User: How can an antibody Fv fit a surface where charged arginines and glutamates lie among nonpolar and aromatic side chains? That is the problem at this site on a ParE-like toxin domain-containing protein from Cedecea sp. NFIX57.

Target: MPRTNVVEAVPGLTLASPAPPACLSKANRQVMAFREGAHNYCQLKDRRQKGVLKINVGPFWRLFSRNNGESWVLMTHERYDTERKKKR

Starting design: VH: EVQLVQSGAEVKKPGESLKISCQAFGYSSTDYAIEWIRQMPGQGLEWIGLIYIGSSETNYNENFKGQATLSADKSSSTAYLQWSSLKASDTAMYFCARVRFLPGPLRYLDYWGQGTMVTVSS VL: DVVMTQTPLSLPVTPGEPASISCTSGQSLLNSFGITQLHWYLQKPGQSPKLLIYKASDRASGVPDRFSGSGSGTDFTLKISRVEAEDVGVYFCSQQLRSTVTFGQGTKLEIK

Predicted structure:
């Protein structure tokens, strides 16, 4: 049975785990807004590297970049808290 | 080699609609966006909007909302521009162009299609 | 929308002589990451536009080094050190700082 509401990620956006279609759609719009110059991100302090950015996607999802927004990973808030603490 | 191939020239009457195509070759079309730009005779360039072929996500120039509709068919690597209820002032060369995104963010149009001439006259 | 203004609109030149085109934006084109969102395109007669210069000063692939771009903030210049016959066409500056892309009016370079 084919899915009736499949959402495809924009280029440069990957998923750490499956996300609801509505969440991925909102994440797409946030990545597009970032590319169009919006200040929808936070630059994070990271002892090991610069260019670490976050975009909130509702209360439970985050877009995370370690390369100044060249690429983004969509993940749950819980996973984001773990990932932002990792080295590298 | 990267190439954008557009559909052929069209002659239309006022009130008719338009649907023109832009097919991508030589690269993975789902990895880039396509922008549409028009050039009225003897005049400059006007941006119409952007579409991501893979996701069909779009943004439009506010001046063309309600007139222009962008769509895509990722299986054929093709973007489409539809224009409702043409006026004589819509006579123009219509270009598609591939958007290059770089860190920063930075974007620019690195490859352009050959253009589709659309003439709207009685 | 960011207004882009080019001067001159018509530029007749003698082959071998330099040419200079000015582009002024209604607001700074420097984004919050320090990247200047000003690009130059050349539309040769009967052709579609092609990228010439990006980020105000970086030449696109295959563009001869007689083309140079400079400027910052709101004032930008495209220079051709020695104009050749193949340089004929219309030069456009463009900004992509905001969601809406805007272009200058174009400068038509001709051999006189």

Expert: It must pair charges and cover nonpolar groups at once. All structures and outcomes here are computed, with each verdict resting on a predicted interface score rather than an experiment. Numbering is sequential along each chain. Binder residues are marked VH or VL, and the rest are the target's.

User: What does VH F101Q, in CDR-H3, do?

Expert: The score is essentially unchanged, so the working design stays. VH Gln101 rests against Arg35 as the phenylalanine does, and VH Arg107 gains contact with Glu36. An aromatic ring seems unnecessary for this contact.

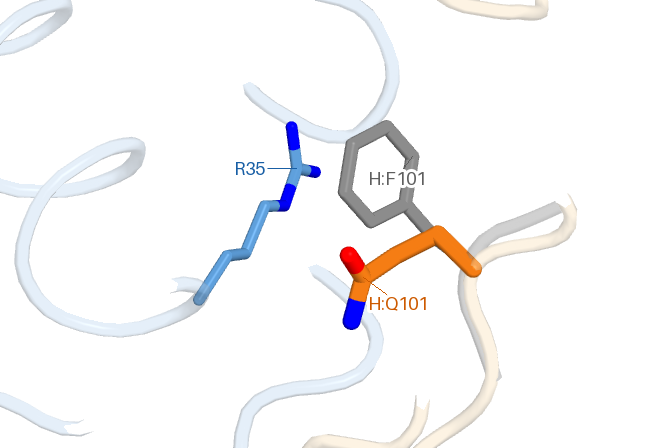
VH F101Q beside target Arg35, with the old side chain gray, the new one orange and target residues blue. Here and below, any dashes link polar atoms that lie close in one sampled model; the discussion ignores those that don't recur across predictions.

User: What about VH Y52D, in CDR-H2?

Expert: It is a far poorer predicted binder and is dropped. VH Tyr52 covers Val10, Pro11 and Met32 and hydrogen-bonds to Arg35, whereas the variant has no reliable placement. A short, charged aspartate probably cannot replace a ring on that nonpolar patch.

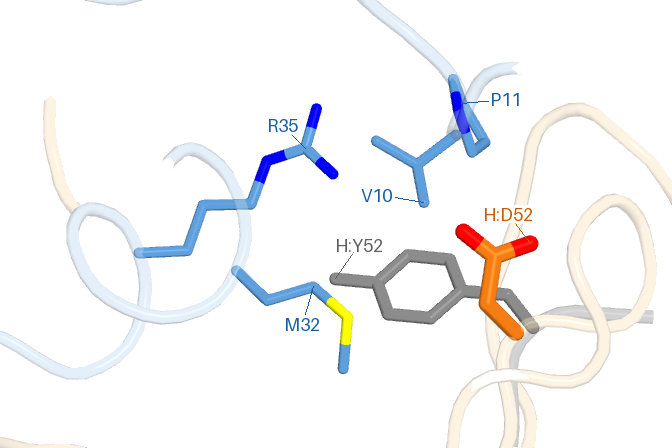
VH Y52D overlaid on the earlier pose, with target Val10, Pro11, Met32 and Arg35.

User: How does VH E57D + VL S99K fare?

Expert: The pair is superior by the score and enters the working design. In CDR-H2, VH Asp57 gives up Val10 but keeps the Arg29 salt bridge, the Asn28 hydrogen bond and the Met32 contact. In CDR-L3, VL Lys99 lies against Glu36 as serine did, adding a complementary charge. VH Arg107 gains a hydrogen bond to the Arg35 backbone, while VL Ser32 loses one to Tyr41. Either mutation could be responsible.

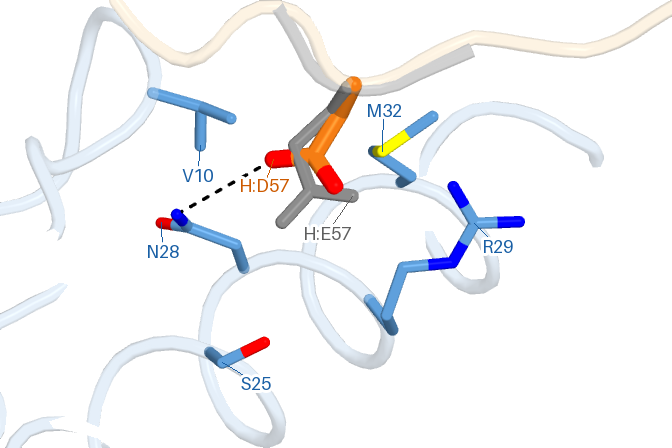
VH E57D with target Val10, Ser25, Asn28, Arg29 and Met32.

User: What happens with VH Y52R?

Expert: It is expected to hurt badly and is not kept. The tyrosine's contacts give way to an uncertain pose. Arginine has length, but its charge likely suits neither the nonpolar patch nor nearby Arg35.

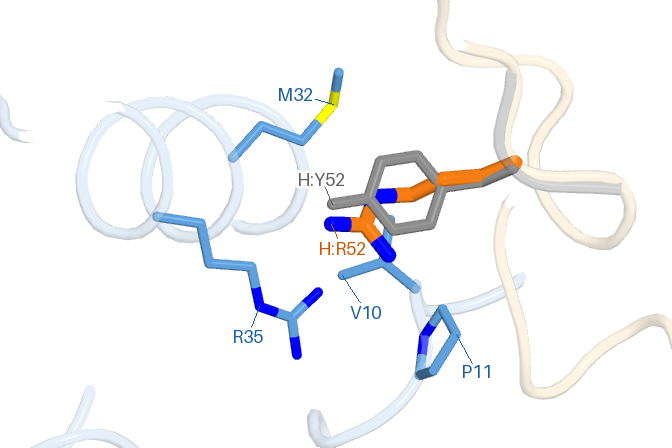
VH Y52R superimposed on the earlier pose, with target Val10, Pro11, Met32 and Arg35.

User: And VH P103G, in CDR-H3?

Expert: This gives a better predicted binder, which becomes the working design. The proline presses on Glu70, while glycine only grazes the loop from Asn67 to Glu70. The bond from VL Ser32 to Tyr41 returns, and that from VH Arg107 to Arg35 goes. Glycine's flexibility may let CDR-H3 settle more comfortably beside this loop.

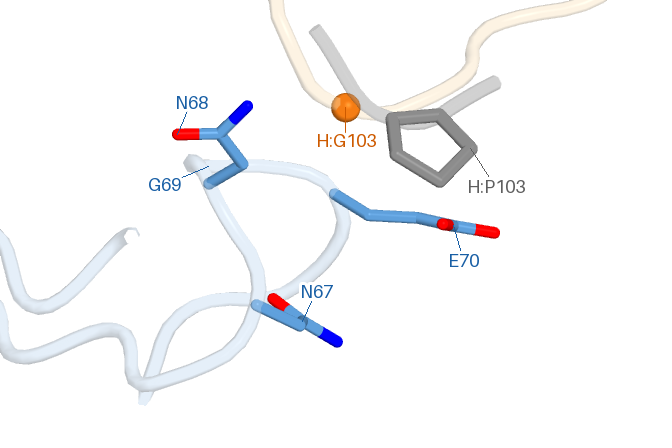
VH P103G beside target Asn67, Asn68, Gly69 and Glu70.

User: What comes of VH P105E + VL L97I?

Expert: The pair is far inferior by the score and is discarded. VH Pro105, in CDR-H3, sits against Phe34 and Arg35, and VL Leu97, in CDR-L3, skims Glu36 and Gly37. The variant cannot be placed with confidence. Losing proline's packing is a plausible cause, but the two mutations are not separated.

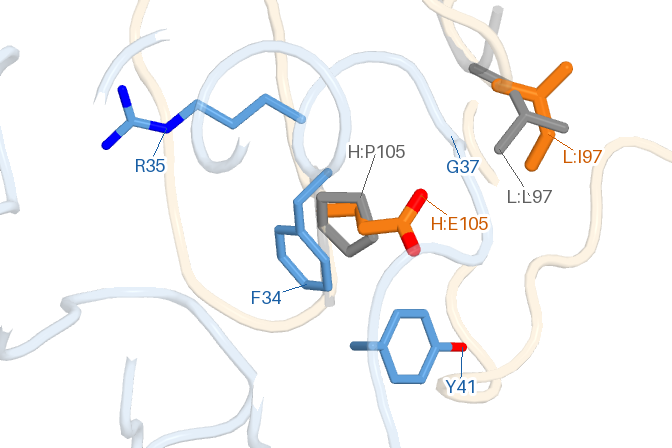
VH P105E + VL L97I laid over the earlier pose, with target Phe34, Arg35, Gly37 and Tyr41.

User: How about VH F101G + VL K99S?

Expert: Predicted binding is much poorer, so neither is kept. The original side chains meet Arg35 and Glu36 respectively, and without them no dependable pose emerges. Stripping cover from two neighboring helix residues may be too much, though each mutation's share is unknown.

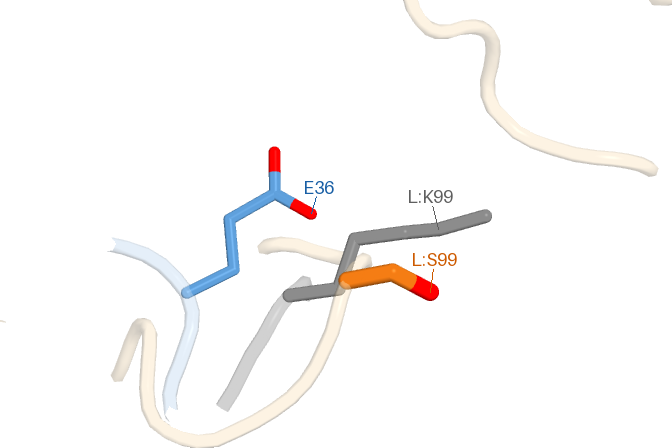
VL K99S beside target Glu36.

User: And VH D31N + VL K99S?

Expert: This pair is also expected to hurt greatly and is set aside. Position 31, in CDR-H1, barely reaches Pro11 either way, VL Ser99 still touches Glu36, and VH Asn59 loses its hydrogen bond to Arg29. Such small shifts explain little. Both pairs that remove the lysine fare badly, hinting that its charge matters without isolating it.

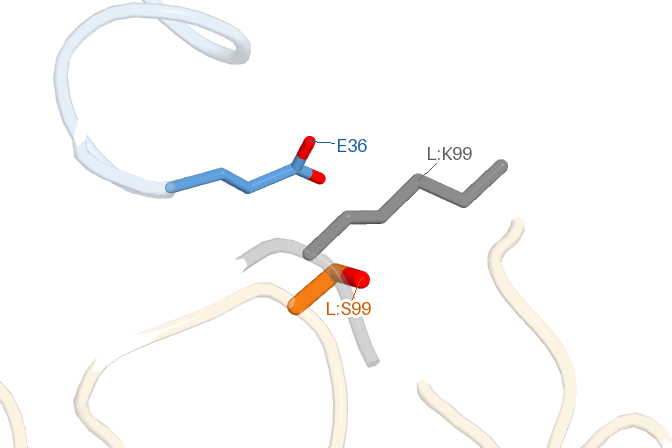
VL K99S next to target Glu36.

User: What does VH P105V do?

Expert: It is far inferior by the score, so proline stays. The packing on Phe34 and Arg35 gives way to an unreliable pose. Valine is nonpolar and similar in size, which suggests that proline's ring shape or backbone restraint is what counts.

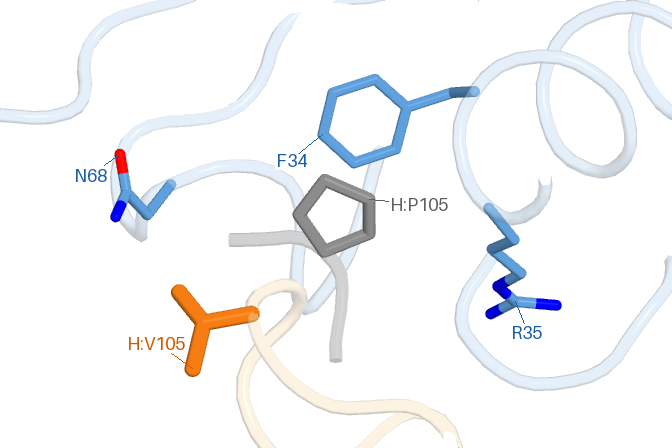
VH P105V overlaid on the earlier pose, with target Phe34, Arg35 and Asn68.

User: What about VH F101T + VL F33P?

Expert: The result is a much poorer predicted binder and is not adopted. VH Thr101 still meets Arg35, and framework VH Lys74 gains packing on Glu8. In CDR-L1, VL Phe33 spans Tyr41, Leu53 and Asn68, but proline reaches only Asn68. That lost coverage is a likely cause, although the threonine may contribute.

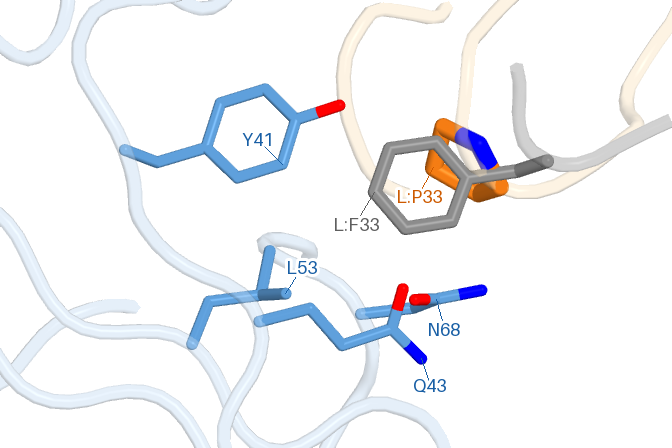
VL F33P with target Tyr41, Gln43, Leu53 and Asn68.

User: How does VH T30M + VH D57F turn out?

Expert: It is inferior by the score, and the working design stands. Position 30, in CDR-H1, only brushes Glu8 and Pro11 before and after. VH Phe57 lies against Asn28, Arg29 and Met32 but cannot form the salt bridge, and Arg29 also loses hydrogen bonds from VH Asn59 and the VH Thr58 backbone. Packing seems a poor trade for those polar partners, though the methionine's part is unknown.

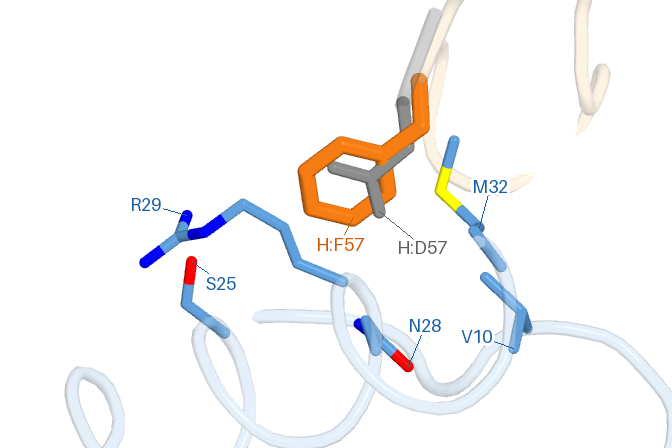
VH D57F with target Val10, Ser25, Asn28, Arg29 and Met32.

User: And VH Y32N + VH G103P?

Expert: These are expected to hurt and are left out. Position 32, in CDR-H1, hardly touches Pro11 with either side chain, and the restored proline presses on Glu70 again. This fits the earlier preference for glycine, but the asparagine may also cost something.

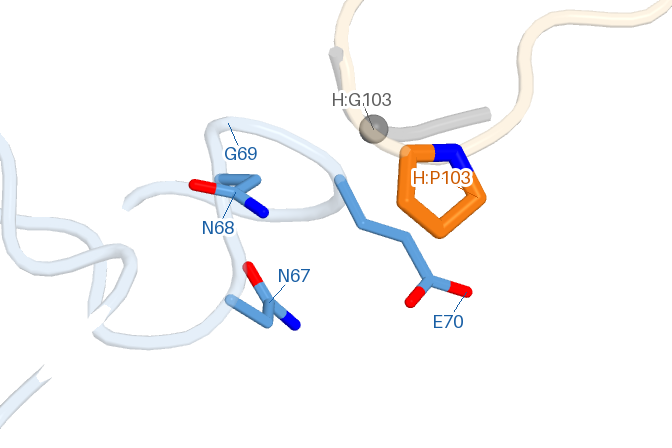
VH G103P beside target Asn67, Asn68, Gly69 and Glu70.

User: What happens with VL F33I?

Expert: Predicted binding is far poorer, so phenylalanine stays. Isoleucine keeps Tyr41 and Asn68 and picks up Phe34, but loses Leu53. Being nonpolar is apparently not enough, and the ring's reach and flat face probably matter.

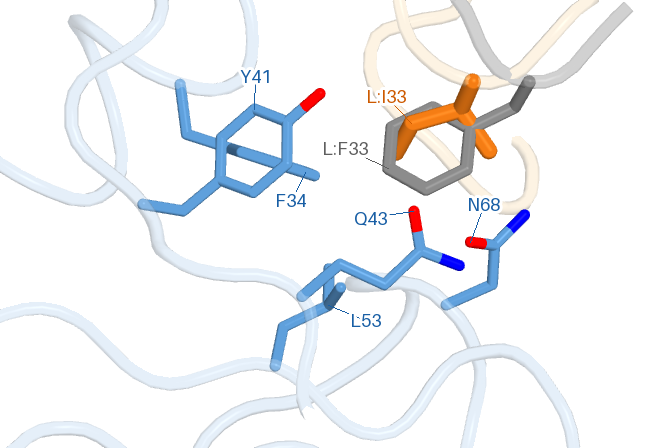
VL F33I with target Phe34, Tyr41, Gln43, Leu53 and Asn68.

User: What about VH Y52V?

Expert: By the score it is far inferior, and it is dropped. Of the tyrosine's partners, valine retains only Pro11. The salt bridge from VH Asp57 to Arg29 also disappears, as does a backbone hydrogen bond between VH Gly104 and Asn68. The large ring may help seat the wider interface.

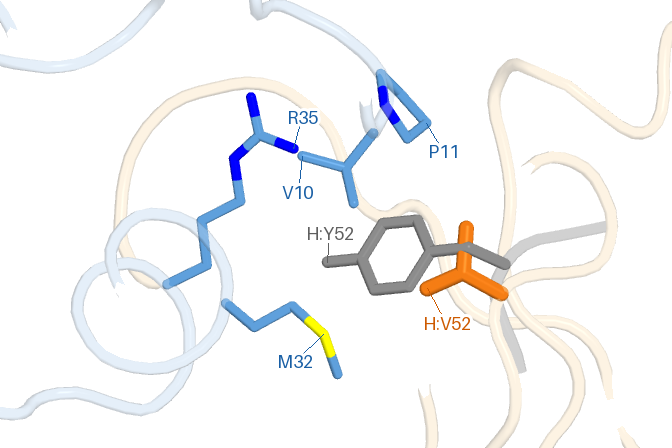
VH Y52V with target Val10, Pro11, Met32 and Arg35.

User: And VH Y52Q?

Expert: It too is expected to hurt severely, so tyrosine remains. Glutamine reaches Pro11 and Met32 but misses Val10 and the Arg35 hydrogen bond, while VH Thr58 and VH Asn59 lose their bonds to Arg29. Acidic, basic, nonpolar and neutral polar replacements all fall short, pointing to a need for the broad ring.

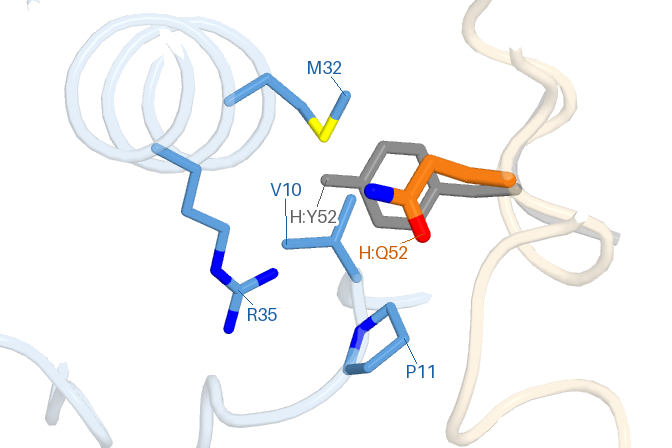
VH Y52Q with target Val10, Pro11, Met32 and Arg35.

User: What does VH T30V + VH N59S give?

Expert: A better predicted binder, and both mutations join the working design. VH Val30 lightly touches Val7 and Pro11, where threonine brushed Glu8 and Pro11. In CDR-H2, VH Ser59 keeps the hydrogen bond to Glu36 but drops the one to Arg29. These contacts do not explain the gain, and neither mutation can be credited alone.

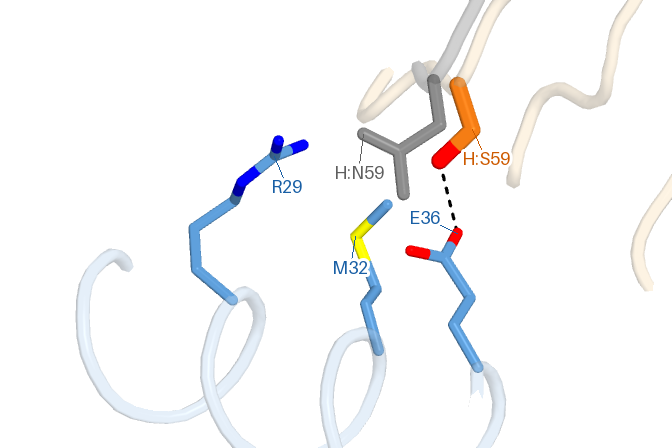
VH N59S with target Arg29, Met32 and Glu36.

User: Which design is best overall?

Expert: The one carrying VH T30V + VH E57D + VH N59S + VH P103G + VL S99K. It is far superior to the start by the score, and its interface is predicted with confidence.

Final design: VH: EVQLVQSGAEVKKPGESLKISCQAFGYSSVDYAIEWIRQMPGQGLEWIGLIYIGSSDTSYNENFKGQATLSADKSSSTAYLQWSSLKASDTAMYFCARVRFLGGPLRYLDYWGQGTMVTVSS VL: DVVMTQTPLSLPVTPGEPASISCTSGQSLLNSFGITQLHWYLQKPGQSPKLLIYKASDRASGVPDRFSGSGSGTDFTLKISRVEAEDVGVYFCSQQLRKTVTFGQGTKLEIK

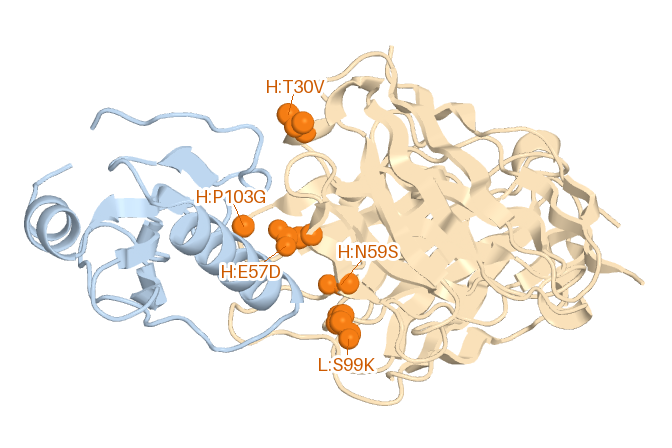
The whole final complex, with the target pale blue, the binder pale orange and side chains that differ from the start as orange spheres.

User: What does this target want from a binder?

Expert: The predictions favor three rings: VH Tyr52 over Val10, Pro11 and Met32, VH Pro105 against Phe34 and Arg35, and VL Phe33 across Phe34, Tyr41, Leu53 and Asn68. Tyrosine's hydrogen bond to Arg35 is absent from the final model, so its packing may matter more.

Around these they favor matched polar partners, though the evidence comes from paired mutations. Arg29 takes acidic VH Asp57 and the VH Thr58 backbone, while Glu36 takes basic VL Lys99 and a hydrogen bond from VH Ser59. Glycine is preferred to proline at VH 103, next to the backbone bond from VH Gly104 to Asn68, and VH 101 accepts phenylalanine or glutamine against Arg35.

They argue against replacing the three rings, even with nonpolar aliphatic side chains, and more tentatively against removing the charge at VH 57 or VL 99.